Side-chain recognition between a nanobody and an InsJ-like helix-turn-helix protein

The target was an insertion element IS150 InsJ-like helix-turn-helix domain-containing protein from Nostocales, or possibly one domain of it.

Target sequence: MTHEANQFQDFESYNVNNGKFLTPFQRKVLLKALQTHLQPEYRRRIEVMLLADRGKSQTHICEILGCSYHMARYWIGVAKAGLAHKWQSVGRIV

Starting nanobody: EVQLVESGGGLVQAGDSLRLSCTASGRTLDDYAVAWFRQAPGKEREFVSVIILILRTTDYADSVRGRFSISADSAKNTVYLQMNSLKPEDTAVYYCAVSSSYRRGLLRRPESYSHWGQGTQVTVSS

The two are predicted to dock like this:
Amino acid sequence: MTHEANQFQDFESYNVNNGKFLTPFQRKVLLKALQTHLQPEYRRRIEVMLLADRGKSQTHICEILGCSYHMARYWIGVAKAGLAHKWQSVGRIV
Amino acid sequence: EVQLVESGGGLVQAGDSLRLSCTASGRTLDDYAVAWFRQAPGKEREFVSVIILILRTTDYADSVRGRFSISADSAKNTVYLQMNSLKPEDTAVYYCAVSSSYRRGLLRRPESYSHWGQGTQVTVSS
């Protein structure tokens, strides 16, 4: 991703989640993807990003989805970096 | 504080359709799981359907799957239950309910819901 250093400082505060970091287009794409048949792992990534975008805390997201704190923290970070479209990636994104 | 008002109930014949509405005030439904439950006389409150508005995902009780459809209109802060091919066993008071601190695996349980409407009567005659 080509984002500048200012967006990397936002990663350091992502456990304090106020939401609203997805554009309307990003949200539309993620919601459309959830309407398809997805492997559970990919579905969970999308769900983390959508819940975080609505302001759910990392702790609450883990309770809702049954996912690990590490997984939730990572995908919140991906979304805050503007990389929500990368939900199908196999390797590390950030 | 969220307040829920159900409407659209009535007396219909078997095979008819009916649409129930659940309109919220005080809070937007966008952050809630919103469910319909029903209770027939002498029976326990039964799960009918749920929508998780953030995720736009739905679930249905087996007894209504394929006949009932849950949907939402966020602009009107309203959730709908479209009930097609109604049967006498669908006769009940229908309640809407919301949960803000839900766990997905527990959404069929009435105990997961913190606020309830007063209900609307649906009567299906044969």

The starting design sat against the target's helices with all three binding loops engaged. In CDR2, I54 lay against target L51 and R54, L55 against L34, E47, L50 and L51, and R56 against L31, with a backbone hydrogen bond to Q35. Y102 of CDR3 rested on target I64. Salt bridges joined D31 of CDR1 to target R54, and R104 of CDR3 to target E47. Numbering runs sequentially along each chain and follows no antibody scheme.

Nothing was measured: the structures were computed, and each outcome reflects how a prediction model rated the variant's interface. Each round modified the best design so far, called the reference.

1. R56P replaced the CDR2 arginine that touched target L31 and hydrogen-bonded through its backbone to Q35. Predicted affinity fell, and the change was dropped. The variant could not be placed reliably on the target, possibly because proline restricted the backbone shapes open to the loop.

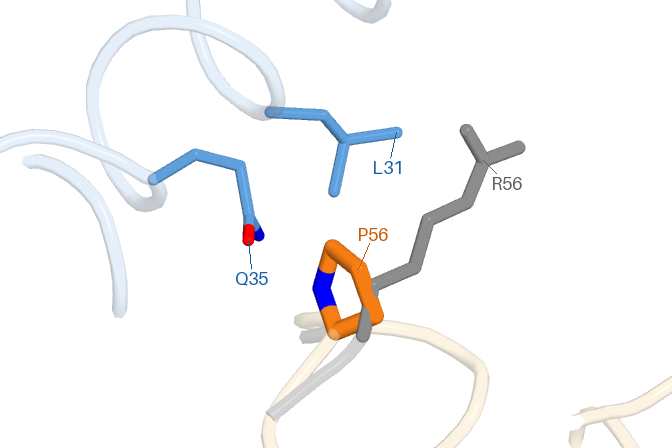
R56P laid onto the reference pose near target L31 and Q35, with the old side chain gray, the new one orange and target residues blue. Throughout, dashed lines are the polar contacts of just the one model drawn; the text follows the consensus of the predictions, so the two can differ.

2. R56Q changed the same arginine, and S101T replaced a CDR3 serine that grazed target H60. The variant was a better predicted binder and became the reference. Q56 kept the contact with target L31, T101 hydrogen-bonded to the backbone of target I64, and binder R103 came to rest on target G66. Firmer seating of CDR3 may have helped, although the two changes were not separated here.

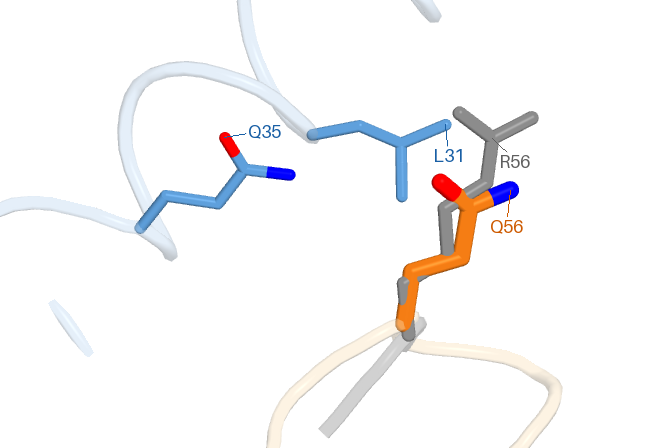
R56Q beside target L31 and Q35.

3. Y102L removed a CDR3 ring that lay against target L51, I64 and L65, at a position whose backbone hydrogen-bonded to that of I64. The variant was inferior by the score and was set aside. Leucine kept the hydrogen bond and touched L51 and I64, but no longer reached L65. In this background, covering less of the hydrophobic patch was probably costly.

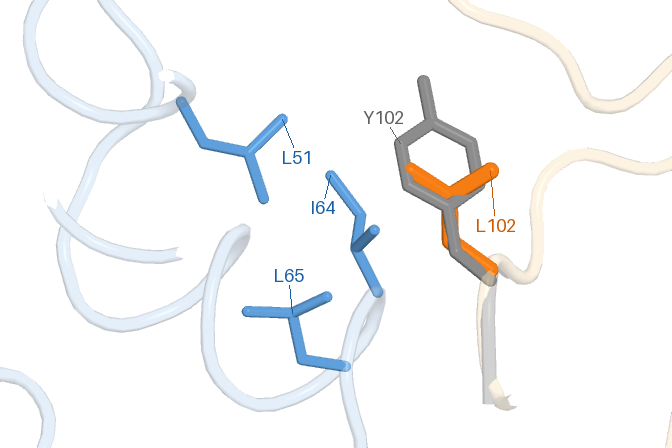
Y102L against target L51, I64 and L65.

4. Q56F put an aromatic ring in place of the glutamine resting on target L31. The change was predicted to diminish binding, so glutamine stayed. The binder shifted, with F56 meeting target F8, F11 and Y14 and making a backbone hydrogen bond to Q35. These aromatic partners may have drawn the loop away from a better overall fit.

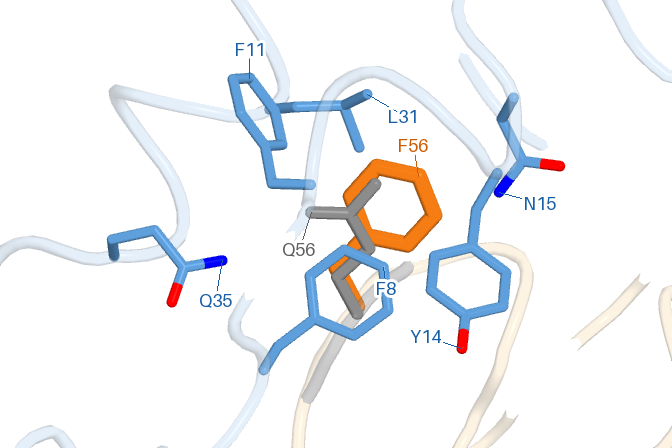
Q56F with target F8, F11, Y14, L31 and Q35, the earlier binder laid onto the new pose.

5. R103N shortened a CDR3 arginine that lay over target L65 and G66 and shared a backbone hydrogen bond with I64. Predicted affinity fell steeply, and arginine was retained. No dependable binding mode emerged. Asparagine may have been too short to lie across this spot, where the target's helix gave way to a loop, and the lost charge could also have mattered.

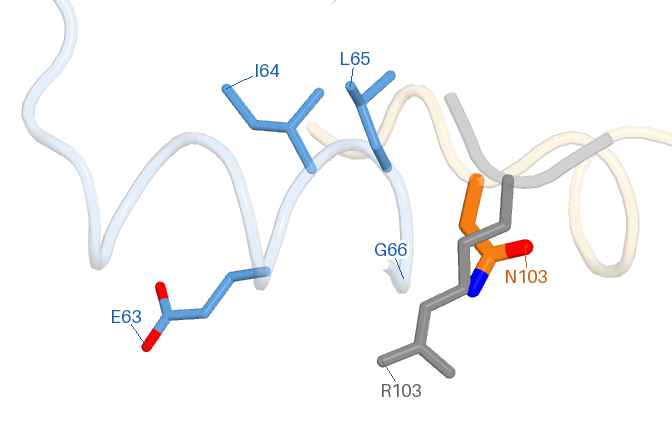
R103N near target E63, I64, L65 and G66.

6. D31N, T57W, S100G and Y102E were made together. In the reference, D31 formed a salt bridge with target K56, T57 touched L34, S100 grazed I64, and Y102 covered L51, I64 and L65. The variant was a far poorer predicted binder and was discarded. Its placement was uncertain. Neutralizing a salt bridge and setting a carboxylate on a hydrophobic patch were both plausible costs, but no single change could be blamed.

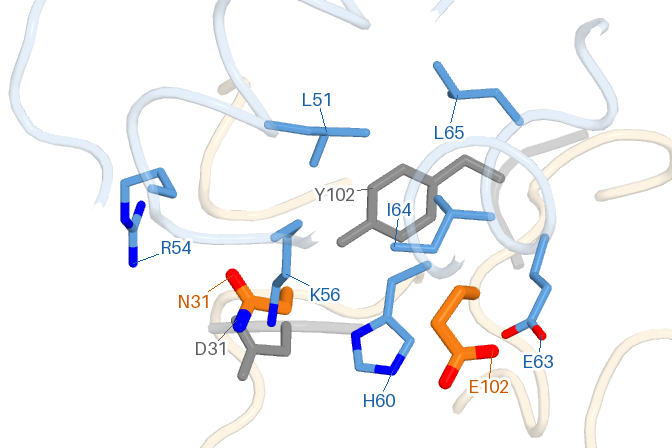
Y102E and D31N laid onto the reference pose near target L51, R54, K56, I64 and L65.

7. S100Y enlarged a CDR3 serine that only brushed target I64. Predicted affinity rose, and the change was carried forward. Tyrosine made the same marginal contact, so the contacts did not explain the gain.

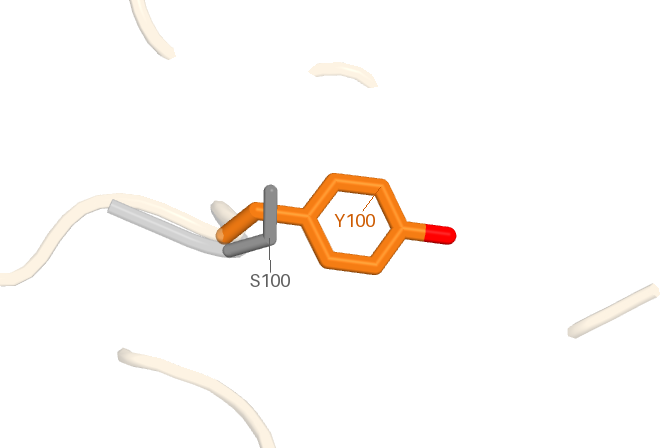
S100Y, with no target residue near enough to be drawn.

8. L55F replaced the CDR2 leucine then lying against target L34, E47 and L50. The variant was superior by the score and became the reference. Phenylalanine kept those partners, reached L51 and made a backbone hydrogen bond to Q35. Binder D31 regained its salt bridge with target R54, while Q56 lost touch with target L31 and Y102 with target L51. The larger ring probably filled this mostly hydrophobic site more completely.

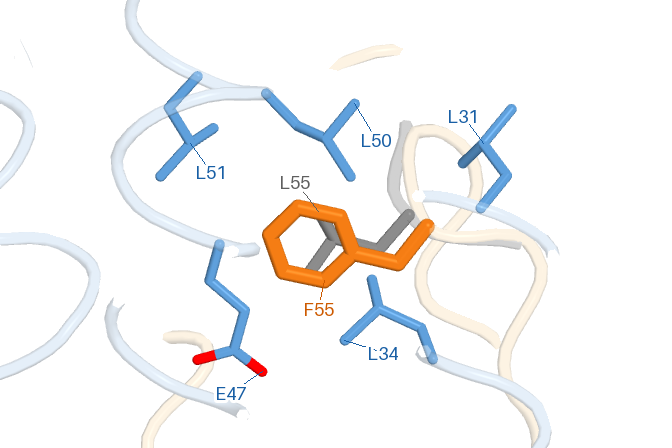
L55F among target L31, L34, E47, L50 and L51.

9. T101S took the methyl group from the threonine that hydrogen-bonded to the backbone of target I64. Predicted affinity was essentially unchanged, and the reference kept threonine. Serine made the same bond, and binder F55 also touched target L65. The shared hydroxyl appeared sufficient in this background.

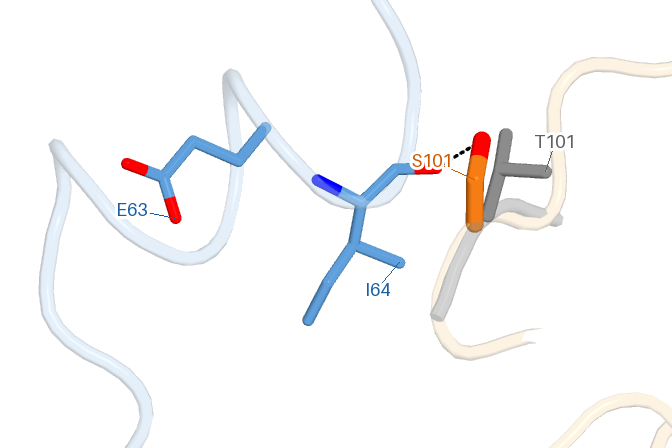
T101S beside target E63 and I64.

10. T28S, L53Q, Y102L and E111S were combined. Of the old residues only Y102 had steady contacts, lying on target I64 and L65 and pairing with the backbone of I64. The set was predicted to boost binding, and all four changes were kept. L102 held both interactions with I64 but lost L65, and the other new residues made no lasting contact. Binder Q56 returned to target L31, while F55 lost its hydrogen bond to Q35. The contacts did not reveal the source of the gain. Y102L, unfavorable alone in round 3, may have been offset by its companions or become tolerable once F55 could reach the same patch.

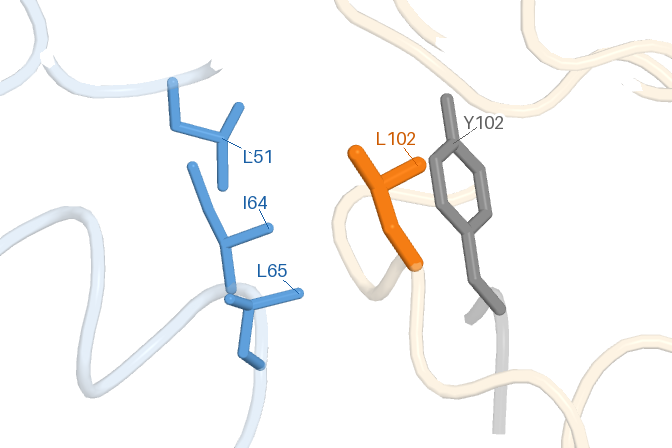
Y102L with target L51, I64 and L65.

11. T57W, Y100K, T101V and R104N came next. T57 had grazed target L34 and Q35, Y100 had brushed I64, T101 had bonded to the I64 backbone, and R104 had lain against R43 despite their like charges. The variant was far inferior by the score and was dropped. All four new residues made only glancing contacts, although binder F55 recovered its backbone bond to target Q35. Loss of the hydroxyl at 101 or of the long side chain at 104 may have contributed, but neither was tested alone.

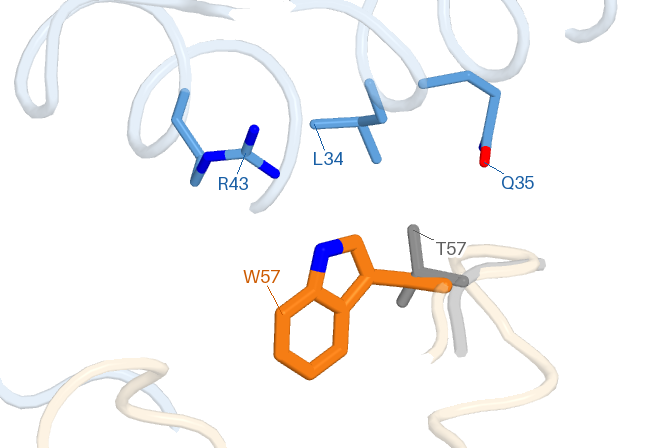
T57W near target L34, Q35 and R43.

12. S114W changed a CDR3 serine with no lasting target contact. Predicted binding held about level, and the reference stood. Tryptophan found no steady partner either, which suggested a position outside the interface.

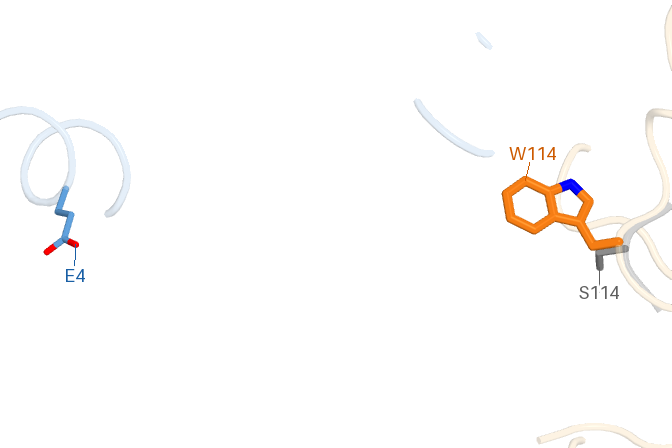
S114W with target E4.

13. S28T altered a CDR1 residue with no steady partner, and Y100R replaced the tyrosine that brushed target I64. The variant was comparable by the score and was not adopted. T28 remained unengaged and R100 only skimmed I64, so an aromatic ring at 100 did not appear essential.

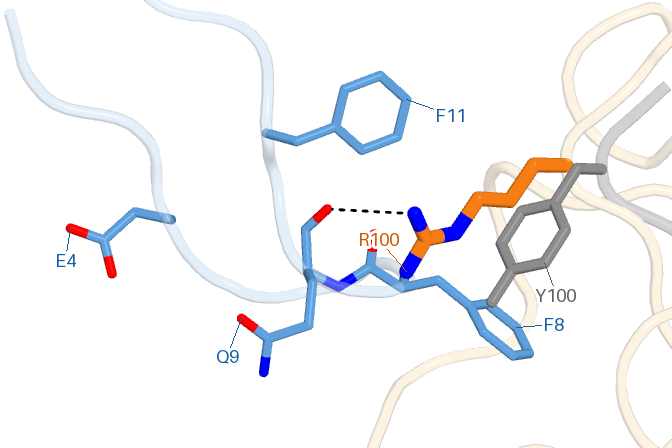
Y100R with target E4, F8, Q9 and F11.

14. I54A trimmed the CDR2 isoleucine lying against target L51 and R54. Predicted affinity scarcely moved, and isoleucine stayed. Alanine kept R54 but lost L51, while binder D30 gained a backbone hydrogen bond to R54. Either the lost contact was worth little or the new bond made up for it.

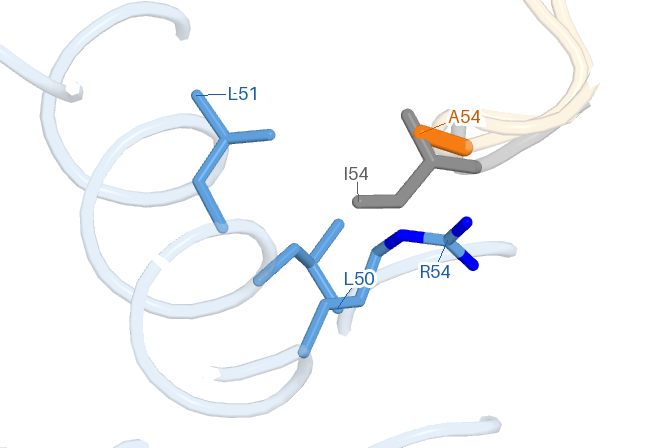
I54A beside target L50, L51 and R54.

15. D30N, D31Q, I54F and F55G changed CDR1 and CDR2 together. D30 had grazed target R54, D31 had formed salt bridges with R54 and K56, I54 had touched L51 and R54, and F55 had sat among L34, E47, L50, L51 and L65. Predicted affinity fell sharply, and the reference was retained. The model gave no trustworthy arrangement for the complex. Losing the charge at 31 and the ring at 55 were likely causes, though their shares could not be separated.

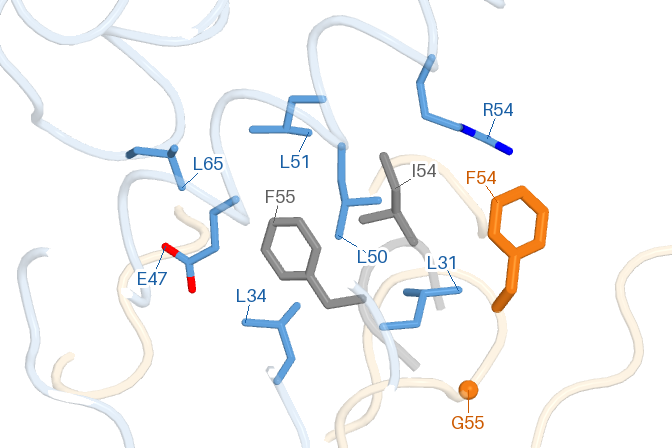
F55G and I54F laid onto the reference pose near target L34, E47, L50, L51, R54 and L65.

16. F55V alone replaced the ring that contacted target L34, E47, L50, L51 and L65. The variant was a much poorer predicted binder and was rejected. It too lacked a reliable placement. Valine, though hydrophobic, was probably too short to span the site, in keeping with the advantage of phenylalanine over leucine.

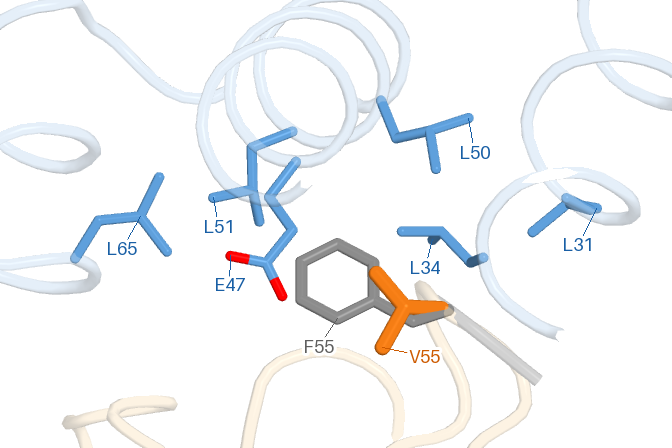
F55V among target L34, E47, L50, L51 and L65.

The best design was the one from round 10, a far better predicted binder than the start, with a confidently modelled interface. It carried T28S, L53Q, L55F, R56Q, S100Y, S101T, Y102L and E111S.

Final nanobody: EVQLVESGGGLVQAGDSLRLSCTASGRSLDDYAVAWFRQAPGKEREFVSVIIQIFQTTDYADSVRGRFSISADSAKNTVYLQMNSLKPEDTAVYYCAVSYTLRRGLLRRPSSYSHWGQGTQVTVSS

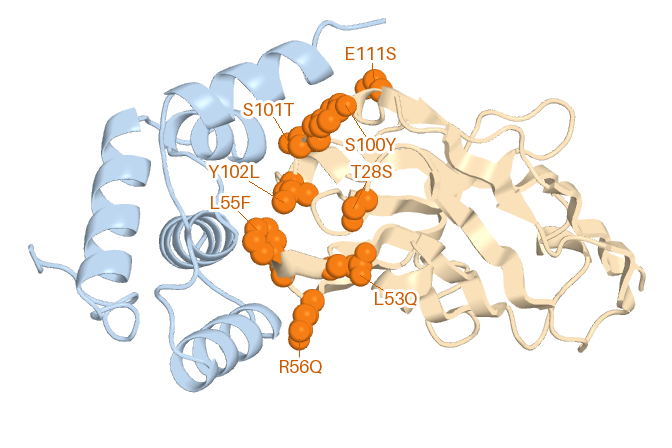
The final complex, with the target pale blue, the binder pale orange and the side chains that differ from the start as orange spheres.

The predictions favored a large hydrophobic side chain at binder position 55, with phenylalanine the best of those tried, seated among target L34, E47, L50, L51 and L65. They also favored a CDR3 running along target I64 to G66, with a hydroxyl at 101 for the I64 backbone, a hydrophobic residue at 102 whose backbone paired with I64, and arginine at 103. Whether leucine could replace tyrosine at 102 depended on the accompanying changes. At the edges, glutamine at 56 suited target L31 and Q35, and aspartate at 31 complemented target R54 and K56, although neither D31 nor R104 was changed alone. Position 100 did better with tyrosine than serine despite little contact, while 54 tolerated alanine and 114 tolerated tryptophan. The predictions argued against a small residue at 55, proline or phenylalanine at 56, and asparagine at 103. On the weaker evidence of combined changes, they also disfavored an acid at 102 and the loss of the charge at 31 or the hydroxyl at 101.